# Designing a minibinder for a Kitasatospora DUF6884 protein

The target is a DUF6884 domain-containing protein from Kitasatospora.

Target sequence: MYGATVRKLYVVSCGERKNPLAETEPVPAGLIYTGPLHKALRRAVESVIDEKAGDRLLILSDYYGLLDLSDPVRDYNGIRFKDNHLQAATKDHIYTDAVKKGVDTATEVIVVASAEYLTRCRQVWPHAGTVMEGVHGTGLMMARAKEIYTDPSRIAEFLTYAPGHGHGGRKCGVQTAH

Starting binder: SSEEIDAALERELRRQERLLRRYRRLARRLRRNLGSDDARYDFRSAQYIIREVRRSIRRLRAEIARRRAAQ

Here is the predicted structure of the unmutated complex.
């Protein structure tokens, strides 16, 4: 948003299952994704995010790129990064969205999503961390998300950065409390 | 120009105000039908989204006021 300094940017993945409300009208991005994984990821982020301190949450959509929860969206017929669909959001599209939203310069980016979404985020933010390192598949990701939203301090235990790109120094596995 | 920035801020404020009204109506519709976990999730998500829009409006109004005071 105009003029705001971003402290932490959280990025969650979208999902295939869409809210039936979107069949007849655009709906907010925060309502269109109804799958249990998306909901668990959202709940985990909502348990740690501090909007007053300048933290921000975006959804990375395979079709739309980066979305605020309030952005109006329509169903996009299952376009996904993993399918290399021609209409899927490109690196340049995602970067352009980041600039438009004022988050391209975010110094701490935390991806709460699978490896495919982490890879796309790291093309824009090479320093992006993840809470899902070594966690594969919907069930295990939901379990990790639940560990965070039932005890938010545990996000620091899971947070992993690429070698040489850690927050605050040589290696950053600890996140400041809210 | 300064005039272009002010116009852009006013346009964005009006857009956010329209979204707020629309999403409040949506939240009222959702509240009437809280019979399932999915319906309760949708309502809580709508409330969160309304808070996000309200924060945007407050920031826009503050920036507009700050620019007017600096003139």
């Amino acid at each position: 948003m105009y003029g705001a300094t971003v402290r932490k940017l959280y990025v969650v993945s979208c999902g295939e299952r869409k809210n039936p409300l979107a069949e007849t009208e655009p709906v907010p991005a925060g309502l269109i994704y109804t799958g249990p994984l998306h909901k668990a990821l959202r709940r985990a982020v909502e348990s740690v995010i501090d909007e007053k301190a300048g933290d921000r949450l975006l959804i990375l959509s395979d079709y739309y790129g980066l979305l605020d929860l309030s952005d109006p969206v329509r169903d996009y017929n299952g376009i996904r990064f993993k399918d290399n669909h021609l209409q899927a959001a490109t690196k340049d599209h995602i970067y352009t969205d980041a600039v438009k939203k004022g988050v391209d310069t975010a110094t701490e980016v935390i991806v709460v999503a699978s490896a495919e979404y982490l890879t796309r985020c790291r093309q824009v933010w090479p320093h992006a961390g993840t809470v899902m390192e070594g966690v594969h598949g919907t069930g295990l990701m939901m379990a990790r998300a639940k560990e965070i939203y039932t005890d938010p301090s545990r996000i620091a235990e899971f947070l992993t950065y690429a070698p040489g790109h850690g927050h605050g120094g040589r290696k950053c596995g600890v996140q400041t409390a809210h | 120009s300064s005039e272009e920035i002010d116009a852009a801020l006013e346009r964005e404020l009006r857009r956010q105000e329209r979204l707020l009204r629309r999403y409040r109506r949506l939240a009222r519709r959702l509240r009437r039908n809280l019979g399932s976990d999915d319906a309760r999730y949708d309502f809580r998500s709508a409330q969160y989204i309304i808070r996000e829009v309200r924060r945007s409006i407050r920031r826009l109004r503050a920036e507009i006021a700050r620019r007017r005071a600096a003139q």

Every structure and every effect on binding described here comes from computation, not from experiment.

## The two helices and the target's loops

What does Y23→L + I49→F do to the starting binder? Y23, on helix 1, lies against target P28 and S70 and hydrogen-bonds to the S70 backbone. I49, on helix 2, nestles among target P28, G30, L69 and S70.

Prediction: Binding is predicted to be much weaker, and the binder cannot be placed reliably. Leucine cannot make the hydrogen bond and phenylalanine may be too bulky; either could be responsible.

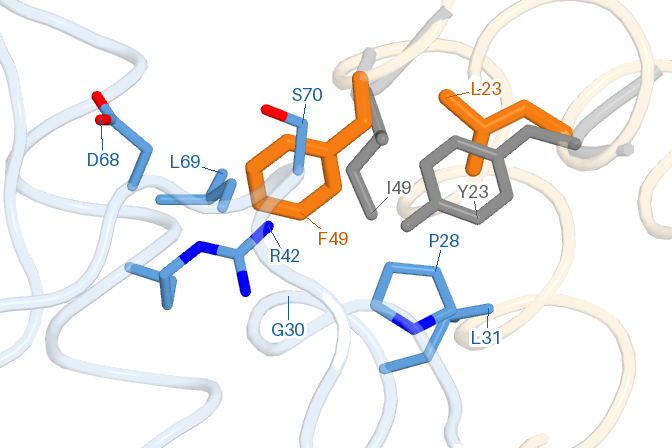
Y23→L and I49→F overlaid on the earlier pose near target P28, G30, L69 and S70, with old side chains gray, new ones orange and target residues blue. Dashes in these pictures mark polar contacts in a single prediction; the text goes by what most predictions agree on, which may be fewer bonds.

How does L26→Q + S45→N + Y48→H compare? L26, on helix 1, touches target P28 and L31. On helix 2, S45 hydrogen-bonds to target R42 and the G30 backbone, while Y48 contacts target E46, E51 and L69, hydrogen-bonding to E51.

Prediction: Predicted binding is essentially unchanged, so the starting binder remains the current lead. Q26 hydrogen-bonds to target E25 and the P26 backbone, N45 keeps serine's bonds, and H48 only grazes target L69. Gains and losses may cancel.

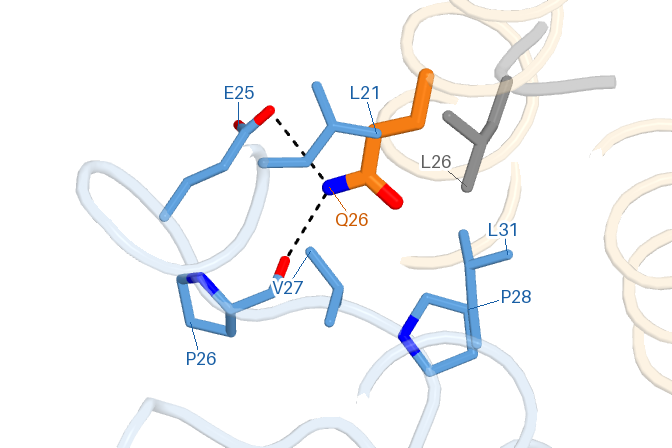
L26→Q beside target L21, E25, P26 and P28.

What about Y48→H + I49→R + E52→F? Y48 and I49 both touch target L69. Farther along helix 2, E52 hydrogen-bonds to the backbone of target L69 and S70, close to negatively charged D68.

Prediction: The combination is predicted to diminish binding sharply, leaving no dependable pose. Putting a charge into I49's largely nonpolar site is a plausible cause, though the other substitutions may contribute.

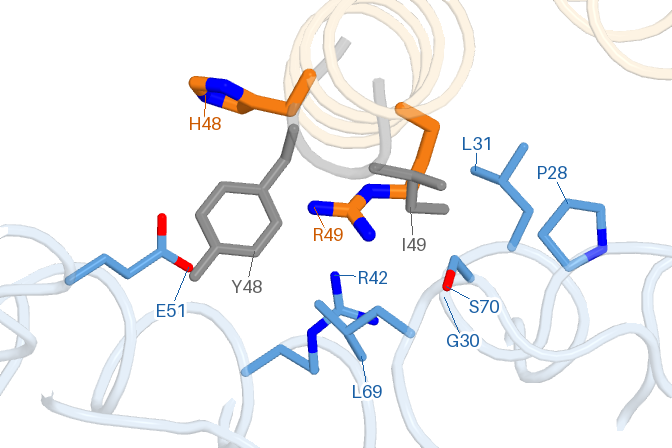
I49→R and Y48→H near target P28, G30, E51 and L69.

What happens with L26→Q alone, replacing the leucine that rests on target P28 and L31?

Prediction: Predicted binding is far weaker, with no trustworthy placement. Glutamine was tolerated alongside S45→N + Y48→H, so its effect appears to depend on the rest of the binder.

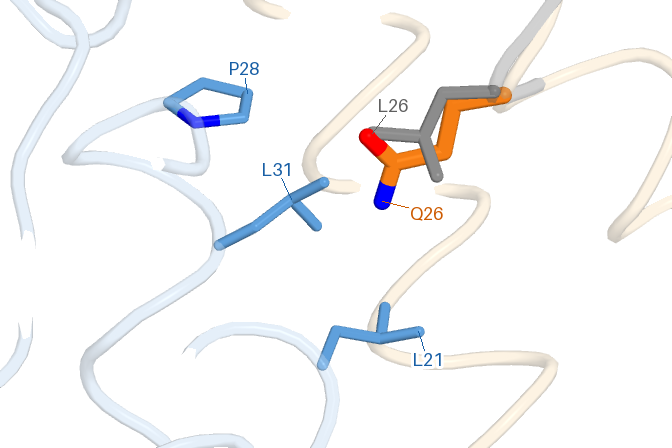
L26→Q overlaid on the earlier pose near target L21, P28 and L31.

And I49→F alone, amid target P28, G30, L69 and S70?

Prediction: This substitution is enough to make predicted binding much weaker and the pose uncertain. An aromatic ring probably does not fit where the compact, branched isoleucine sits.

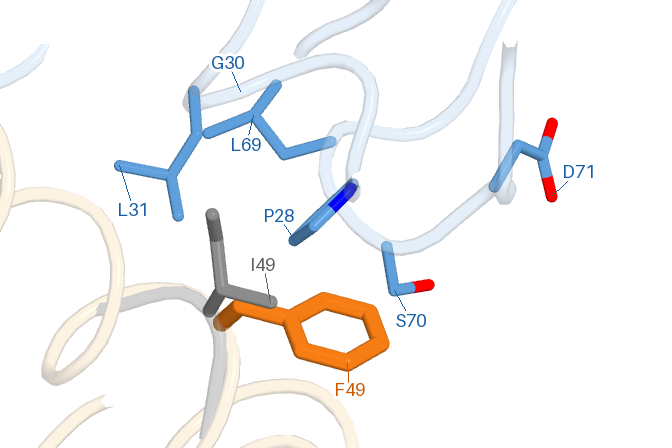
I49→F overlaid on the earlier pose among target P28, G30, L69 and S70.

## Helix 2 near target K39 and D68

How does D38→W + Y41→W fare? Early in helix 2, D38 forms a salt bridge with target K39, and Y41 leans on the same lysine.

Prediction: Predicted binding is weaker, and no convincing pose emerges. Tryptophan cannot supply the salt bridge, and two large rings may crowd the site.

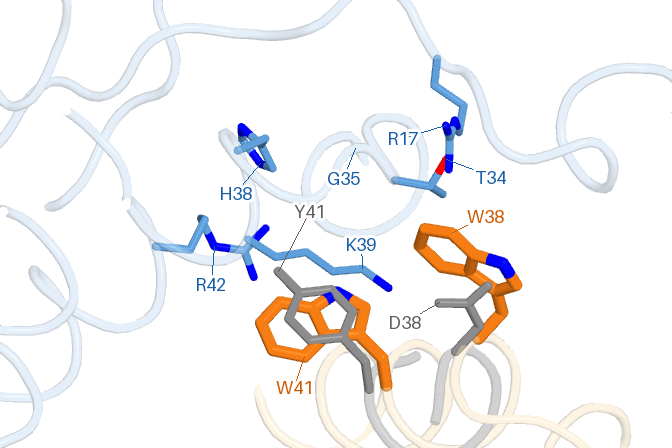
D38→W and Y41→W near target H38, K39 and R42.

What follows from E52→M + R59→M? E52 bonds to the target's L69 and S70 backbone while sitting near D68. R59, later in helix 2, just brushes target M1.

Prediction: The pair is predicted to boost binding, and this variant becomes the current lead. M52 rests on target S70 and M59 on target M1. Binder Y41 gains a hydrogen bond to target E46, and binder D42 a salt bridge with target K39, while binder R29 loses its bridge to target E25. Relief of the repulsion with D68 is a likely benefit, but neither substitution is tested alone.

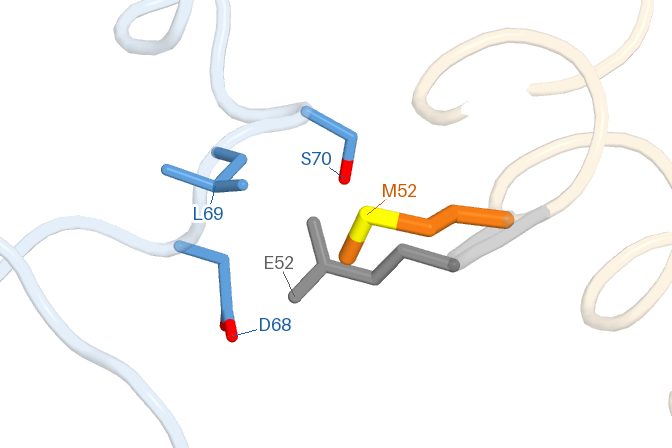
E52→M beside target D68, L69 and S70.

## Around the target's E25–P28 loop

What does R22→L do? On helix 1, R22 makes only glancing contact with target P26.

Prediction: Predicted binding is stronger, and the current lead takes on L22. The leucine settles against target P26, and binder R29 regains its salt bridge with target E25. A proline ring offers a nonpolar surface, which probably suits leucine better than a long, charged arginine.

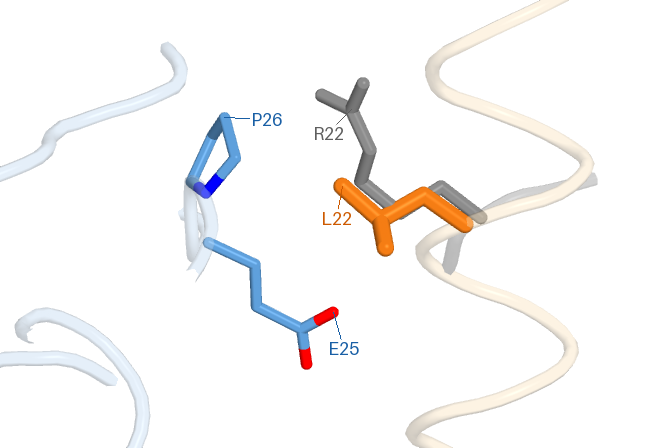
R22→L beside target E25 and P26.

How does this lead respond to L26→Q + Y48→H + A65→R? L26 touches target P28 and L31, and Y48 contacts target E51 and L69. A65, late in helix 2, has no lasting contact with the target.

Prediction: Together they are predicted to boost binding, and all three pass into the current lead. Q26 touches target L21 and hydrogen-bonds to E25 and the P26 backbone. H48 keeps a hydrogen bond to target E51, while R65 stays clear of the interface. Both variants that tolerate L26→Q also contain Y48→H, which hints at cooperation, though the contacts do not show how.

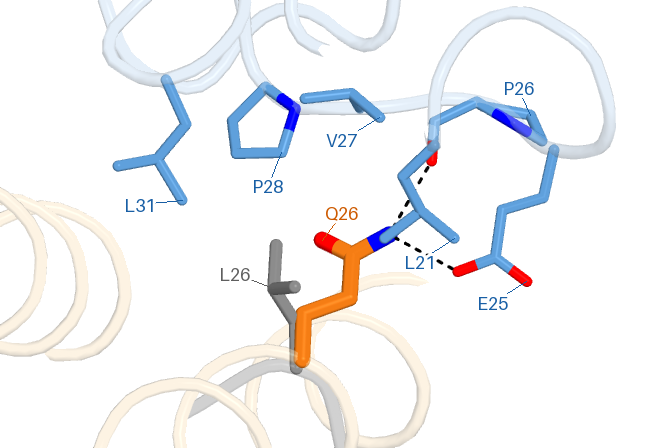
L26→Q near target L21, E25, P26 and L31.

## Across both helices

What comes of Y23→F + L30→A + I49→L? Y23 hydrogen-bonds to the target's S70 backbone, L30 on helix 1 touches target L31, and I49 sits between the target's P28 and L69 loops.

Prediction: Predicted binding becomes much weaker, without a reliable pose. The variant removes a hydroxyl, shortens one nonpolar side chain and shifts the branch point of another. Any of these could loosen the fit.

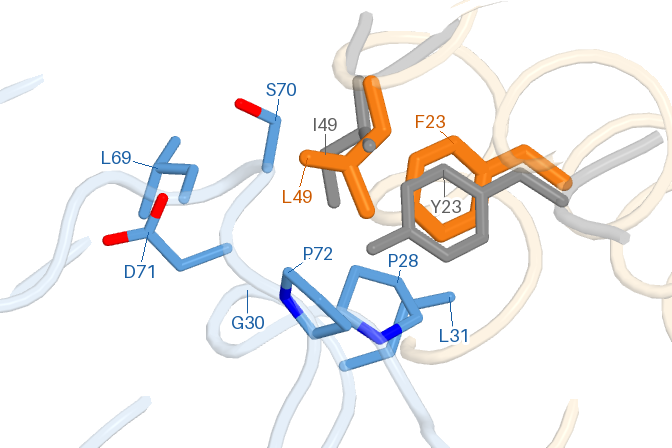
Y23→F and I49→L overlaid on the earlier pose near target P28, G30, L69 and S70.

Does D37→E matter? D37, early in helix 2, has no consistent partner on the target.

Prediction: Predicted binding holds about level, and the current lead keeps D37. E37 finds no partner either, so keeping the same charge here probably changes little, although binder L30 loses touch with target L31.

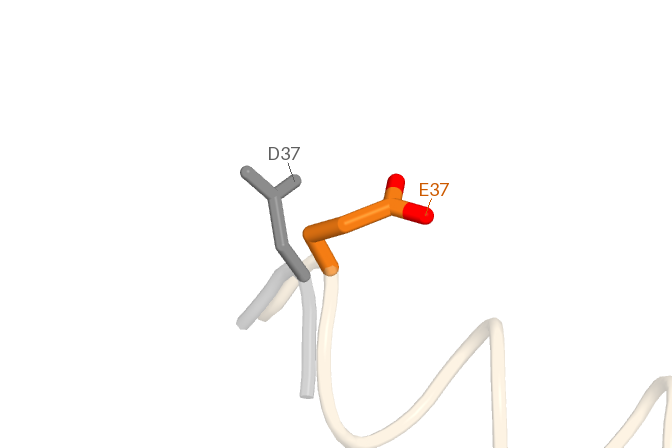
D37→E, with no target residue close enough to be drawn.

What about D38→E + I49→Y? D38 lies against target K39 and pairs with its charge, while I49 contacts target P28, G30, L69 and S70.

Prediction: These are predicted to diminish binding greatly, and the placement is uncertain. Glutamate keeps the charge, so tyrosine is the likelier cause, given the result for phenylalanine at 49.

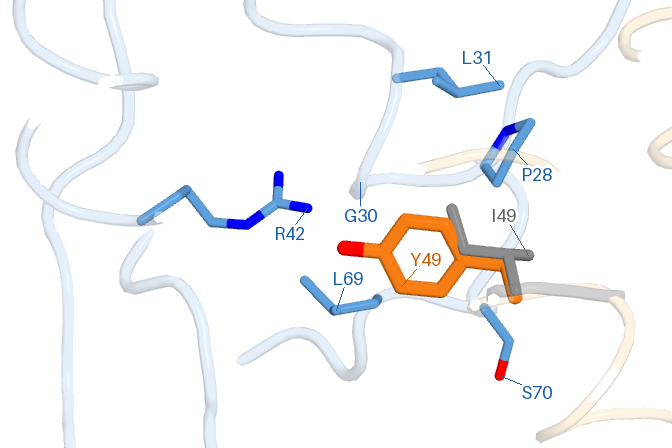
I49→Y overlaid on the earlier pose among target P28, G30, L69 and S70.

How does R15→I + L22→Y perform? On helix 1, R15 skims target P72, and L22 rests on target P26.

Prediction: Much weaker binding is predicted, with no credible pose. Tyrosine may be too large for leucine's place, but its effect cannot be separated from the loss of R15.

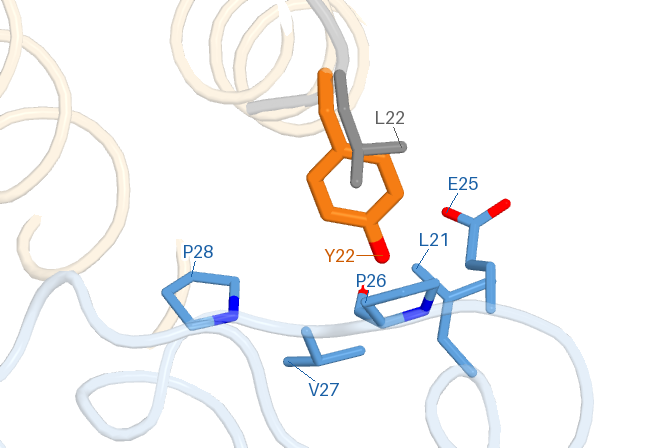
L22→Y overlaid on the earlier pose near target E25, P26 and V27.

What does Y41→I do? In the current lead, Y41 spans K39, R43 and E46 on a target helix and hydrogen-bonds to E46.

Prediction: Predicted binding is weaker. I41 makes no sustained contact with the target, and the salt bridge from binder R29 to target E25 also disappears. Isoleucine presumably lacks the reach of tyrosine's ring, and it has no hydroxyl to offer E46.

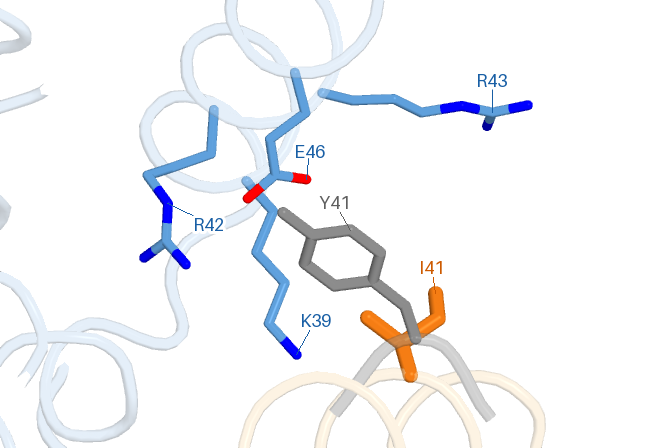
Y41→I facing target K39, R42, R43 and E46.

How does I49→M fare in the site formed by target P28, G30, L69 and S70?

Prediction: It is predicted to diminish binding severely, and the binder has no dependable position. Methionine is nonpolar but longer and unbranched, which suggests that this site selects for shape as well as hydrophobicity.

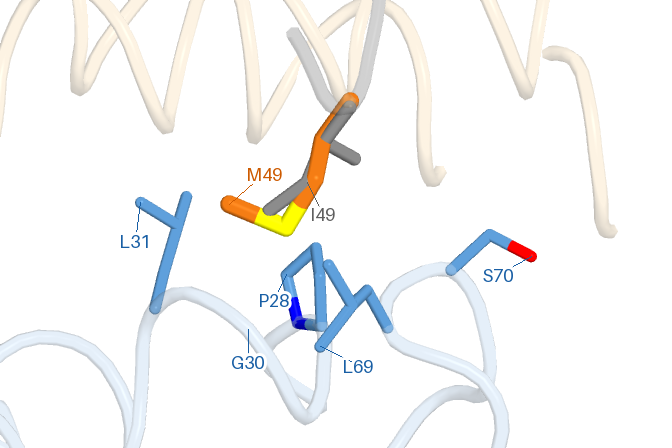
I49→M overlaid on the earlier pose among target P28, G30, L69 and S70.

What happens with Y23→I + Q26→K + L30→I, all on helix 1? Y23 contacts target P28 and S70, Q26 hydrogen-bonds to target E25 and P26, and L30 touches target L31.

Prediction: Predicted binding is far weaker, and the pose is unresolved. Isoleucine cannot reproduce tyrosine's hydrogen bond, and lysine may not replace glutamine's, but no single cause can be identified.

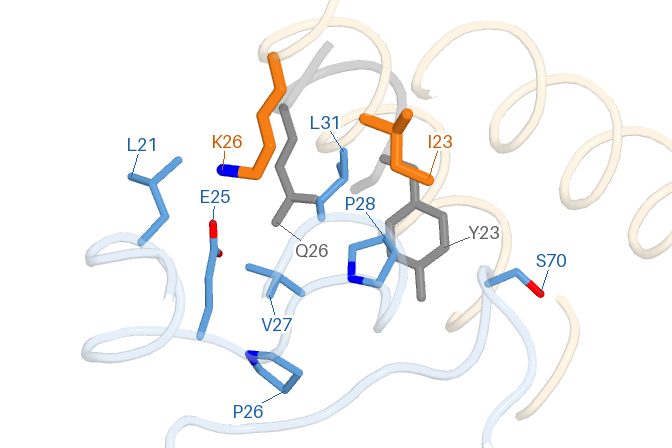
Y23→I and Q26→K overlaid on the earlier pose near target E25, P26, P28 and S70.

What is the effect of Q26→L + M52→R? Q26 bonds to target E25 and the P26 backbone, and M52 lies against target L69 and S70.

Prediction: The pair is predicted to diminish binding substantially. L26 touches target L21, E25 and V27 without hydrogen bonds, R52 forms salt bridges with target E51 and D68, and binder S45 loses its bond to target R42. The new salt bridges apparently fail to offset the lost hydrogen bonds and methionine contacts.

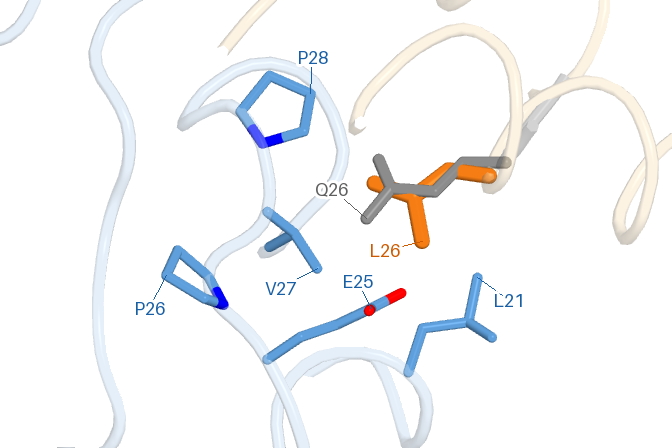
Q26→L near target L21, E25, P26 and V27.

## What this target wants from a binder

The best design carries R22→L + L26→Q + Y48→H + E52→M + R59→M + A65→R. Its predicted binding is much stronger than the starting binder's, and its interface is modelled with confidence.

Final binder: SSEEIDAALERELRRQERLLRLYRRQARRLRRNLGSDDARYDFRSAQHIIRMVRRSIRMLRAEIRRRRAAQ

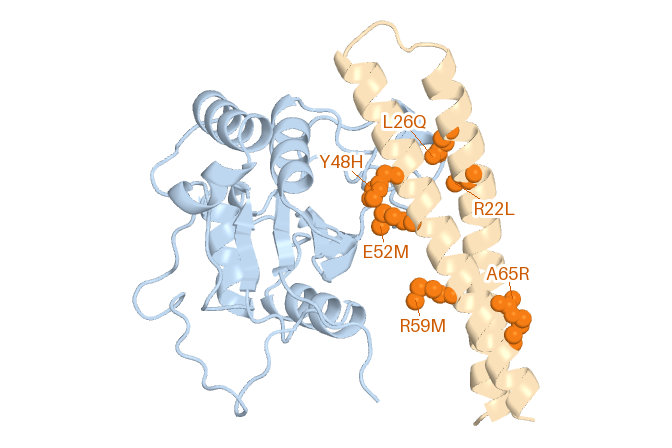
The whole final complex, with the target pale blue, the binder pale orange and side chains that differ from the start as orange spheres.

The predictions favor isoleucine at binder position 49, against target P28, G30, L69 and S70. Phenylalanine and methionine each disrupt the modelled complex alone, as do combinations containing leucine, arginine or tyrosine there. Binder Y23 also looks worth keeping for its bond to the target's S70 backbone, though it is only ever replaced alongside other residues.

On helix 1, the predictions favor leucine at 22 against target P26. Glutamine at 26 bonds to the same loop, but is tolerated only in variants that also carry H48. Binder R29 pairs with target E25, and binder L30 covers target L31.

On helix 2, they favor tyrosine at 41, reaching across target K39, R43 and E46. The best design also has acidic D38 and D42 facing target K39, S45 bonding to target R42, and H48 bonding to target E51. Methionine at 52, against target L69 and S70, appears preferable to either charged residue tried, though each comparison includes a second substitution.

The predictions argue against reshaping position 49, shortening Y41, adding bulky rings beside target K39, or assuming that extra salt bridges will improve a design.